The target is an Xcc1710-like domain-containing protein from Acidithiobacillus.

Target sequence: MKLHLQRDAHRNVIHAYGPQGIVIHGENYGQGLLVGAEWLHSPWGPEHADALEFSHFDEVVTRRPDIVLLGTGKHLHFPLELLRALRAAGLAVEVMDTSAACRTYNILLAEDRMVIAALLPPLA

Starting minibinder: MAKTKSERTFEASLTVLRILIADNSKPSKADRKKIAKILLERAKLQAEDEKQLATFKKLIDAWANQ

Computed backbone of the complex, before any changes:
């Protein structure tokens, strides 16, 4: 018989986040990750937001999402010069701590938006 | 009417801004002013025209002045 589409099986919903990492489809990601509805890449990025560079976003540029959420770890970091460069490359990047990014990602995903979350670990 | 990528990005950015200002539980007035400066710099980066920028600024100012 033909396999019926399982709705949760094909979308990367963030089910939990905390000191130990970020949980998607039952797997815990203790390092940084890039995540979209049907695509995920881990490990991603540096351990700390101060070390973020344009090259960390090369894959994101090629995917051309409508919006990018940058989770900078435990606290908000606002790397203005990097954000200017990313905007010039066509990326609209919204910056917040990682916990807020996880929540916001799920909301935007539920609205069927083309969102990618670029997430440093929640305690980073 | 079909939405352009620019319109979808603007709508998503507005949703994000609303979530961010609702998610601040109890920042001090001084902290709200610091956060509002960061949010305004973000708005200047995201906005493609003066109407978009004015919309972002209205929300940021209303929240910061509560």

All structures and outcomes here are computed predictions, not measurements, and real binding may differ.

The first candidate makes the mutation L45->Y in the binder's second helix, where leucine rests against target L83 and R84 and its backbone hydrogen-bonds to target R87. It ranks worse, so the starting design remains the incumbent. Tyrosine keeps only the backbone bond, and binder R42 and E48 lose contacts too, suggesting that the ring fits poorly.

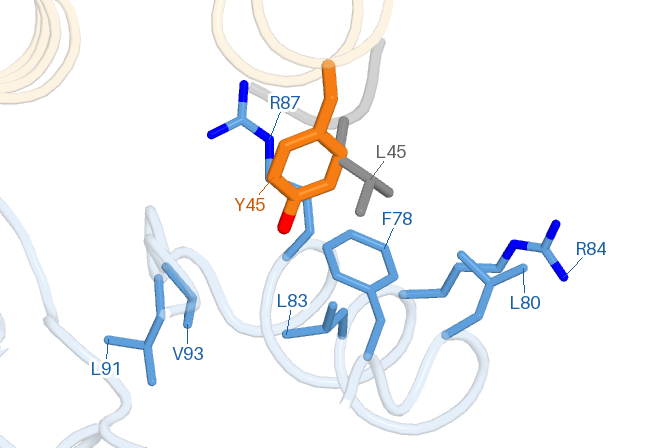
L45->Y near target L83, R84 and R87, with the old side chain gray, the new one orange and target residues blue. Each close-up shows one of several predicted models, with close polar atoms joined by dashes; the text follows the consensus of the predictions, so the two can differ.

Next come T9->L and I19->V in the first helix and Q46->N in the second. T9 hydrogen-bonds to the target's D66 backbone, I19 touches target T104 and I107, and Q46 engages target R87 and strand residues A92 to E94. Predicted binding is far weaker. The binder shifts, L9 trades its hydrogen bond for packing, V19 loses target I107, and N46 has no stable partner. No single mutation can be blamed.

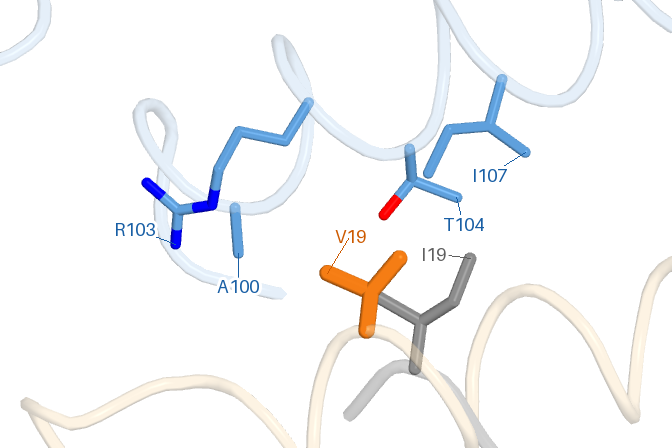
I19->V beside target T104 and I107.

R42->Q replaces a second-helix arginine that lies against target F78, pairs with target E94 and hydrogen-bonds to the target's V95 backbone. The mutation is expected to help, and this candidate becomes the incumbent. Glutamine gives up the salt bridge but keeps the other contacts. A shorter, neutral side chain may sit more easily against the strand, though the contacts alone do not explain the gain.

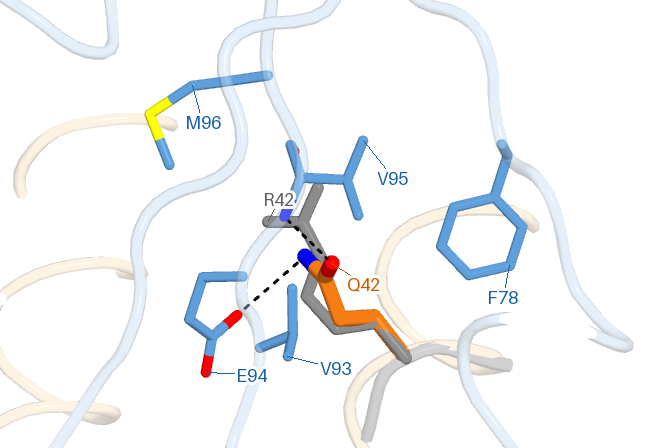
R42->Q with target F78, E94 and V95.

E11->Q, A12->K and L45->R together alter a salt bridge to target R113, a contact with target I67 and the packing against target L83 and R84. The candidate ranks far worse. It cannot be placed reliably on the target, perhaps because long, charged side chains now occupy two nonpolar positions.

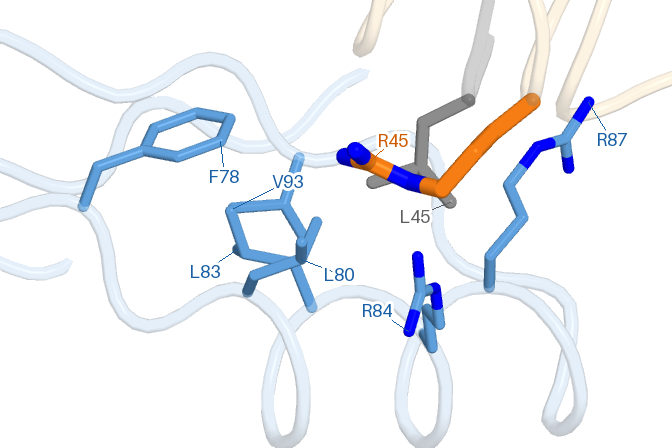
L45->R, overlaid on the earlier pose, near target L83, R84 and R87.

The same binder positions, facing target R113, I67 and the L83 patch, now take E11->R, A12->E and L45->V. By the score, this set is far inferior, and its binding mode is uncertain. R11 could repel target R113, and E12 could force a charge against target I67, but neither effect is isolated.

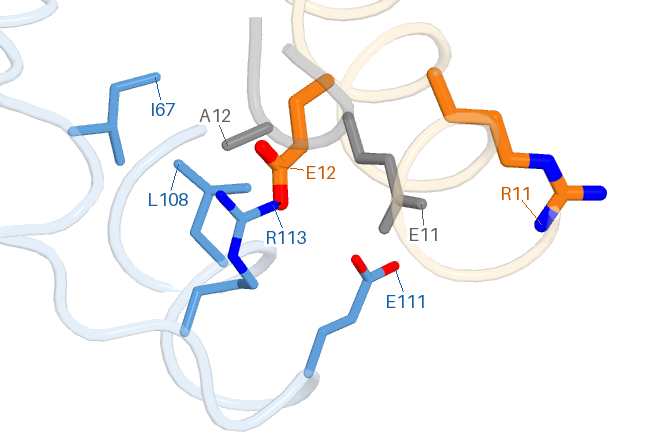
A12->E and E11->R near target I67 and R113.

L20->V shortens a first-helix leucine that touches target M96. Predicted binding is about the same, and the incumbent stays. Valine makes no lasting contact, so this packing probably contributes little.

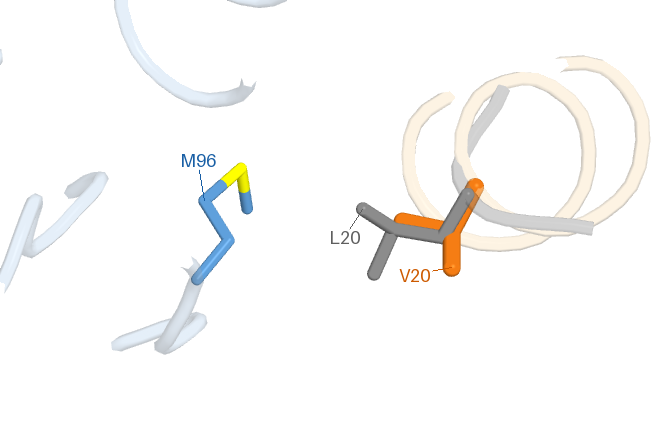
L20->V opposite target M96.

Another candidate combines D23->E in the first helix with L39->F and E41->L in the second. D23 forms a salt bridge with target R103, L39 has no regular target partner, and E41 lies against target F78. It is predicted to bind better, and all three mutations enter the incumbent. E23 keeps the bridge, F39 stays out of contact, and L41 still meets the ring. Binder Q42 gains a bond to the target's V93 backbone and L45 reaches target F78, while I19 loses target T104. Leucine plausibly suits an aromatic neighbor better than glutamate does, but the credit belongs to the set.

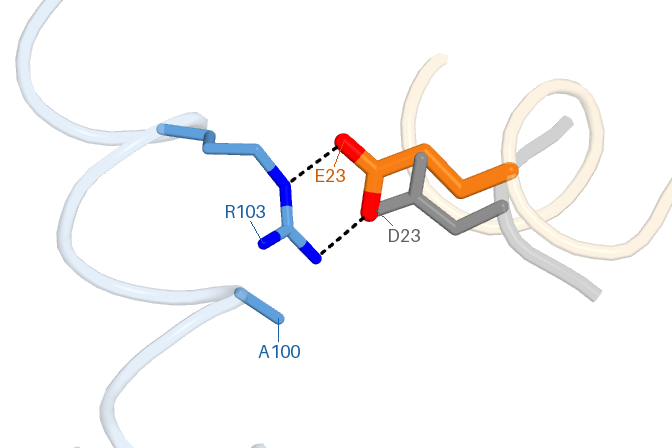
D23->E with target A100 and R103.

T15->S, L20->Q and Q46->N change residues that touch, respectively, target L108, target M96, and target R87 and the A92 to E94 strand. The ranking hardly moves, and the mutations are dropped. S15 hydrogen-bonds to target E111, Q20 only grazes the surface, and N46 keeps the position's hydrogen bonds, although Q42 loses its bond to target V93. The new polar contact may offset some lost packing.

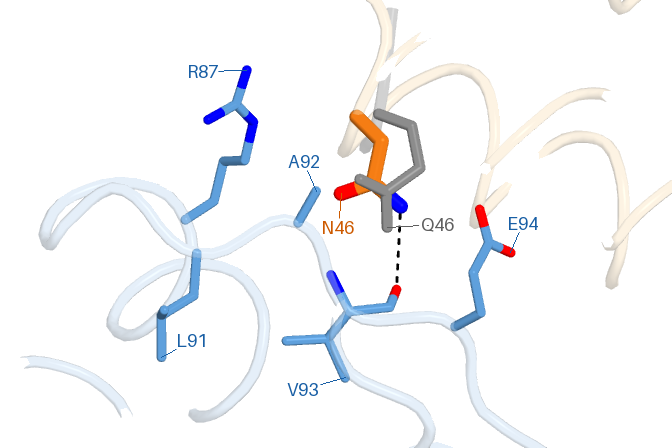
Q46->N beside target R87, A92 and V93.

I38->T puts a smaller, polar residue where the second helix meets target L76 and F78. It ranks level with the incumbent, which is retained. Threonine keeps only target F78, suggesting that the L76 contact is dispensable.

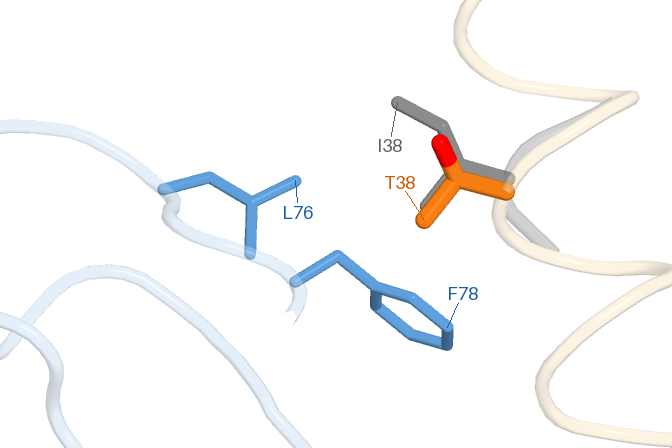
I38->T with target L76 and F78.

Q46->N now appears alone, at the glutamine that engages target R87 and A92 to E94. It is expected neither to help nor to hurt, so Q46 stays. Asparagine preserves the bonds to target R87 and the V93 backbone and adds one to target E94, while binder Q42 swaps its V93 bond for packing on target V95. Either amide seems to serve, so the second candidate's large drop probably involves its other mutations or their combination with this one.

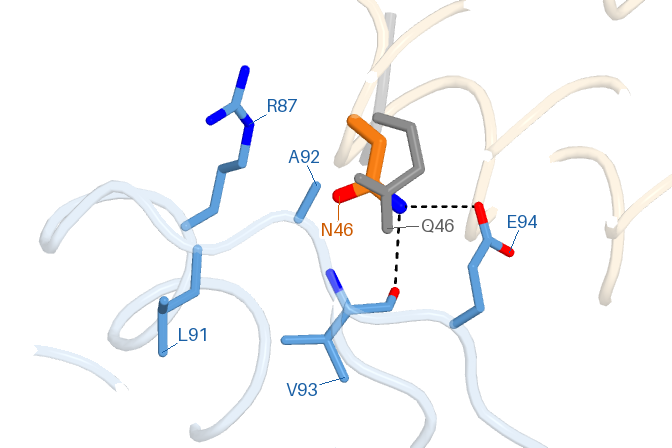
Q46->N near target R87, V93 and E94.

L45->F replaces a leucine that now nestles among target F78, L80, L83 and R84. The candidate is predicted to bind worse. Phenylalanine keeps all these partners, so lost contacts are not the explanation. Taken with the tyrosine result, this suggests that the patch accommodates leucine's shape better than a large, rigid ring.

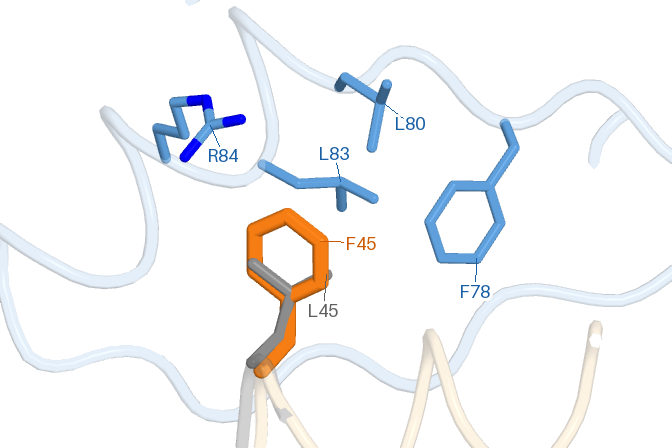
L45->F among target F78, L80, L83 and R84.

I38->G removes the side chain that touches target L76 and F78. Predicted binding is essentially unchanged, and I38 is kept. Glycine has no persistent contact, which, like the threonine result, implies that this position is peripheral.

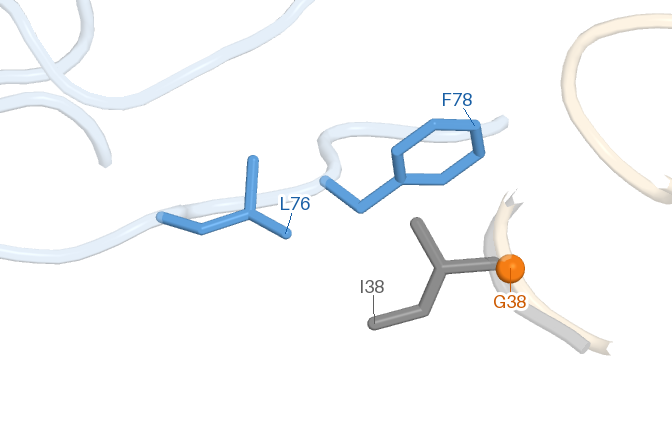
I38->G next to target L76 and F78.

E11->I takes away the charge that pairs with target R113. The two designs are comparable by the score, and the incumbent stands. Isoleucine leans against that arginine instead, so the salt bridge appears replaceable.

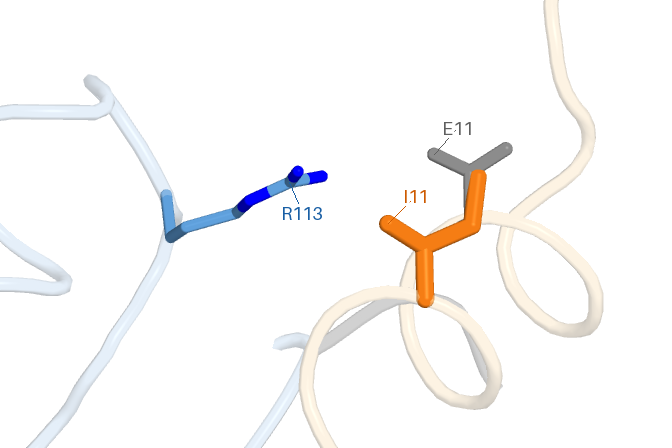
E11->I beside target R113.

R8->V, E11->D and I19->D all fall in the first helix, where R8 packs and forms a salt bridge with target D66, E11 pairs with target R113, and I19 touches target I107. Together they are expected to hurt greatly. No dependable pose emerges. Since position 11 tolerates isoleucine, likelier causes are the removal of R8 or the new charge facing hydrophobic target I107.

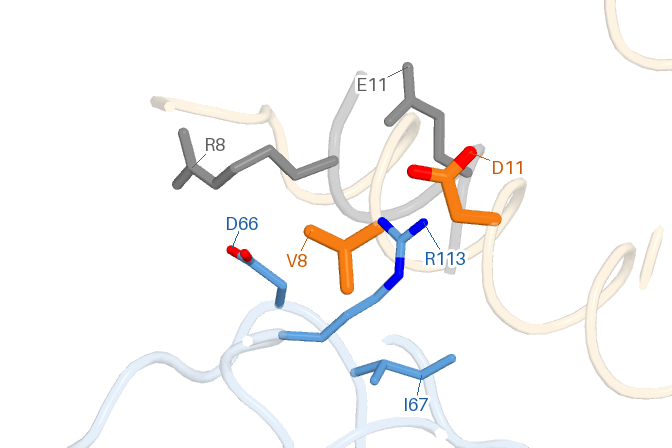
R8->V and E11->D, overlaid on the earlier pose, near target D66 and R113.

A12->R, L41->N and Q46->D change the residues facing target I67, F78 and the A92 to E94 strand, respectively. This candidate ranks far worse, and its placement is unresolved. Arginine may crowd target I67, asparagine offers target F78 little nonpolar surface, and aspartate may repel target E94. Their shares cannot be separated.

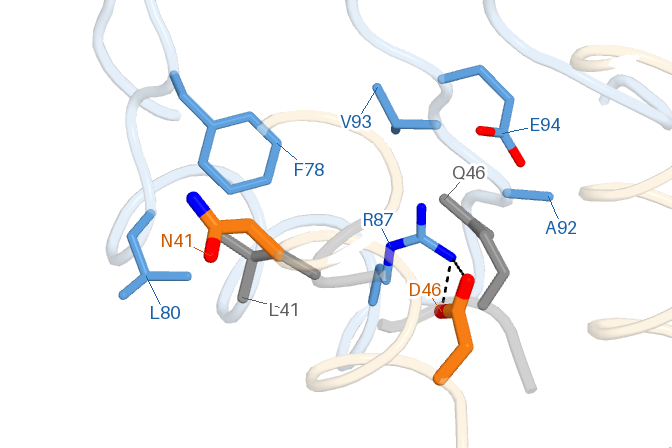
Q46->D and L41->N with target F78, R87 and E94.

S13->G removes a first-helix hydroxyl that hydrogen-bonds to target E94. Predicted binding holds steady, and serine stays. Glycine merely brushes target I67 and E94, and binder E11 loses its salt bridge, so neither polar link looks essential.

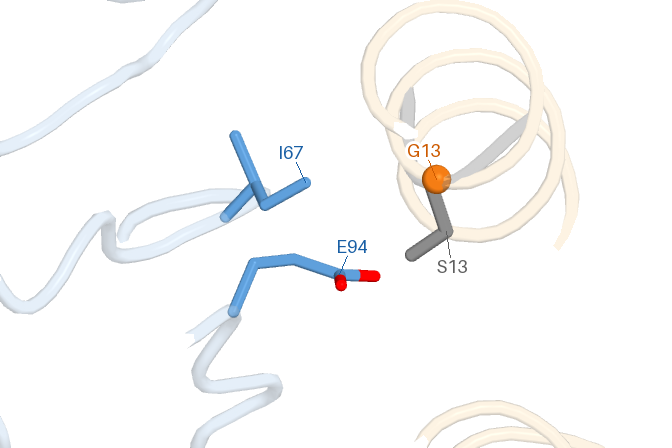
S13->G near target I67 and E94.

A12->M enlarges the alanine that sits against target I67. The result is inferior by the score. Methionine reaches target D66 and R113 as well, but binder Q42 loses its bond to the target's V93 backbone. Extra bulk may nudge the binder out of position, which would also fit the poorly ranked combinations carrying lysine, glutamate or arginine here.

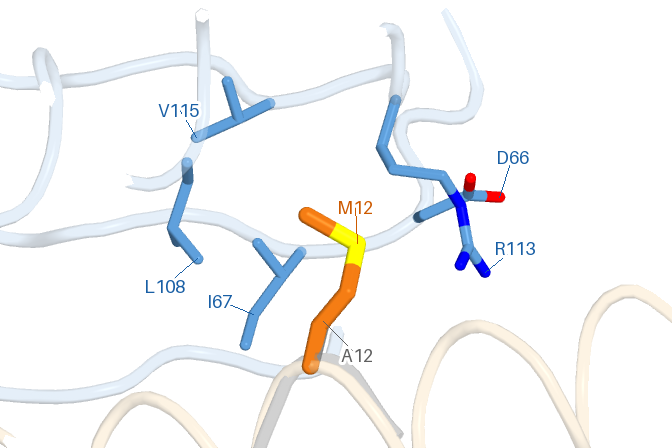
A12->M among target D66, I67 and R113.

K5->A trims a lysine early in the first helix that hydrogen-bonds to the target's P65 backbone. It ranks about the same and is not adopted. Alanine only skims target D66, while binder L41 picks up target L80. The lysine's bond is probably of minor value.

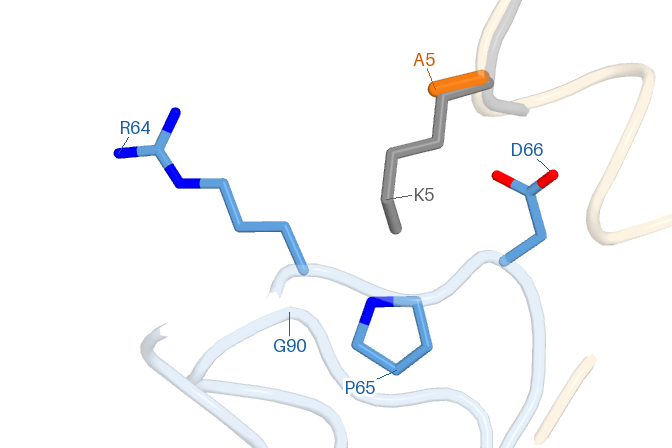
K5->A by target P65 and D66.

E23->M replaces the glutamate paired with target R103. The candidate is predicted to bind about equally well, leaving the incumbent in place. Methionine lies against target A100 and R103, binder I19 regains target T104, and binder E11 loses its salt bridge. Packing may compensate for the missing charge pairs.

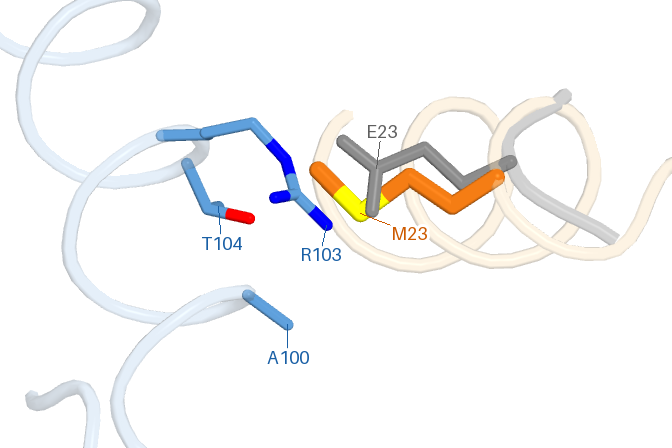
E23->M with target A100, R103 and T104.

The best design overall carries R42->Q, D23->E, L39->F and E41->L. It ranks far better than the start, and its interface is predicted with confidence.

Final sequence: MAKTKSERTFEASLTVLRILIAENSKPSKADRKKIAKIFLLQAKLQAEDEKQLATFKKLIDAWANQ

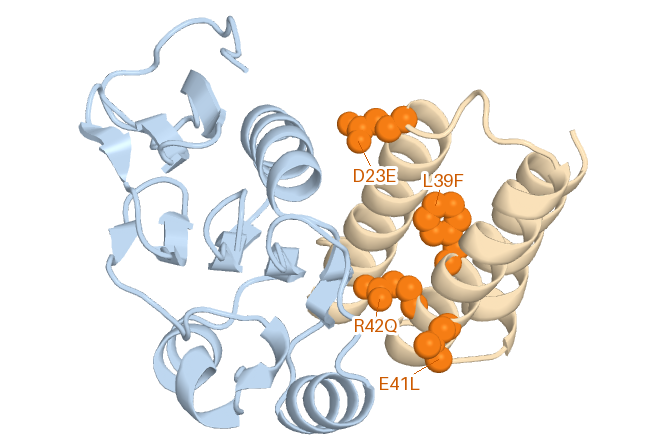
The final complex, with the target pale blue, the binder pale orange and the side chains that differ from the start as orange spheres.

The predictions favor a binder whose second helix covers the target's F78, L80 and L83 patch with aliphatic side chains. Leucine is preferred to aromatic rings at binder position 45, and leucine at 41 is supported as part of a combination. Along the neighboring target strand they favor neutral amides that can hydrogen-bond to the backbone: glutamine over arginine at binder position 42, and glutamine or asparagine at 46.

On the first helix, they favor a small residue at 12, with alanine against target I67. Binder R8 opposite target D66, T9 bonded to that residue's backbone, and I19 against target I107 are worth preserving, although the evidence comes only from combined mutations. Binder V16 and E48 also contact the target but are untested. Binder positions 5, 11, 13, 15, 20, 23 and 38 each accept at least one substitution with little predicted effect. The changes to avoid are bulk at 12, rings at 45, and combinations that put charge at the nonpolar positions 12, 19 or 45.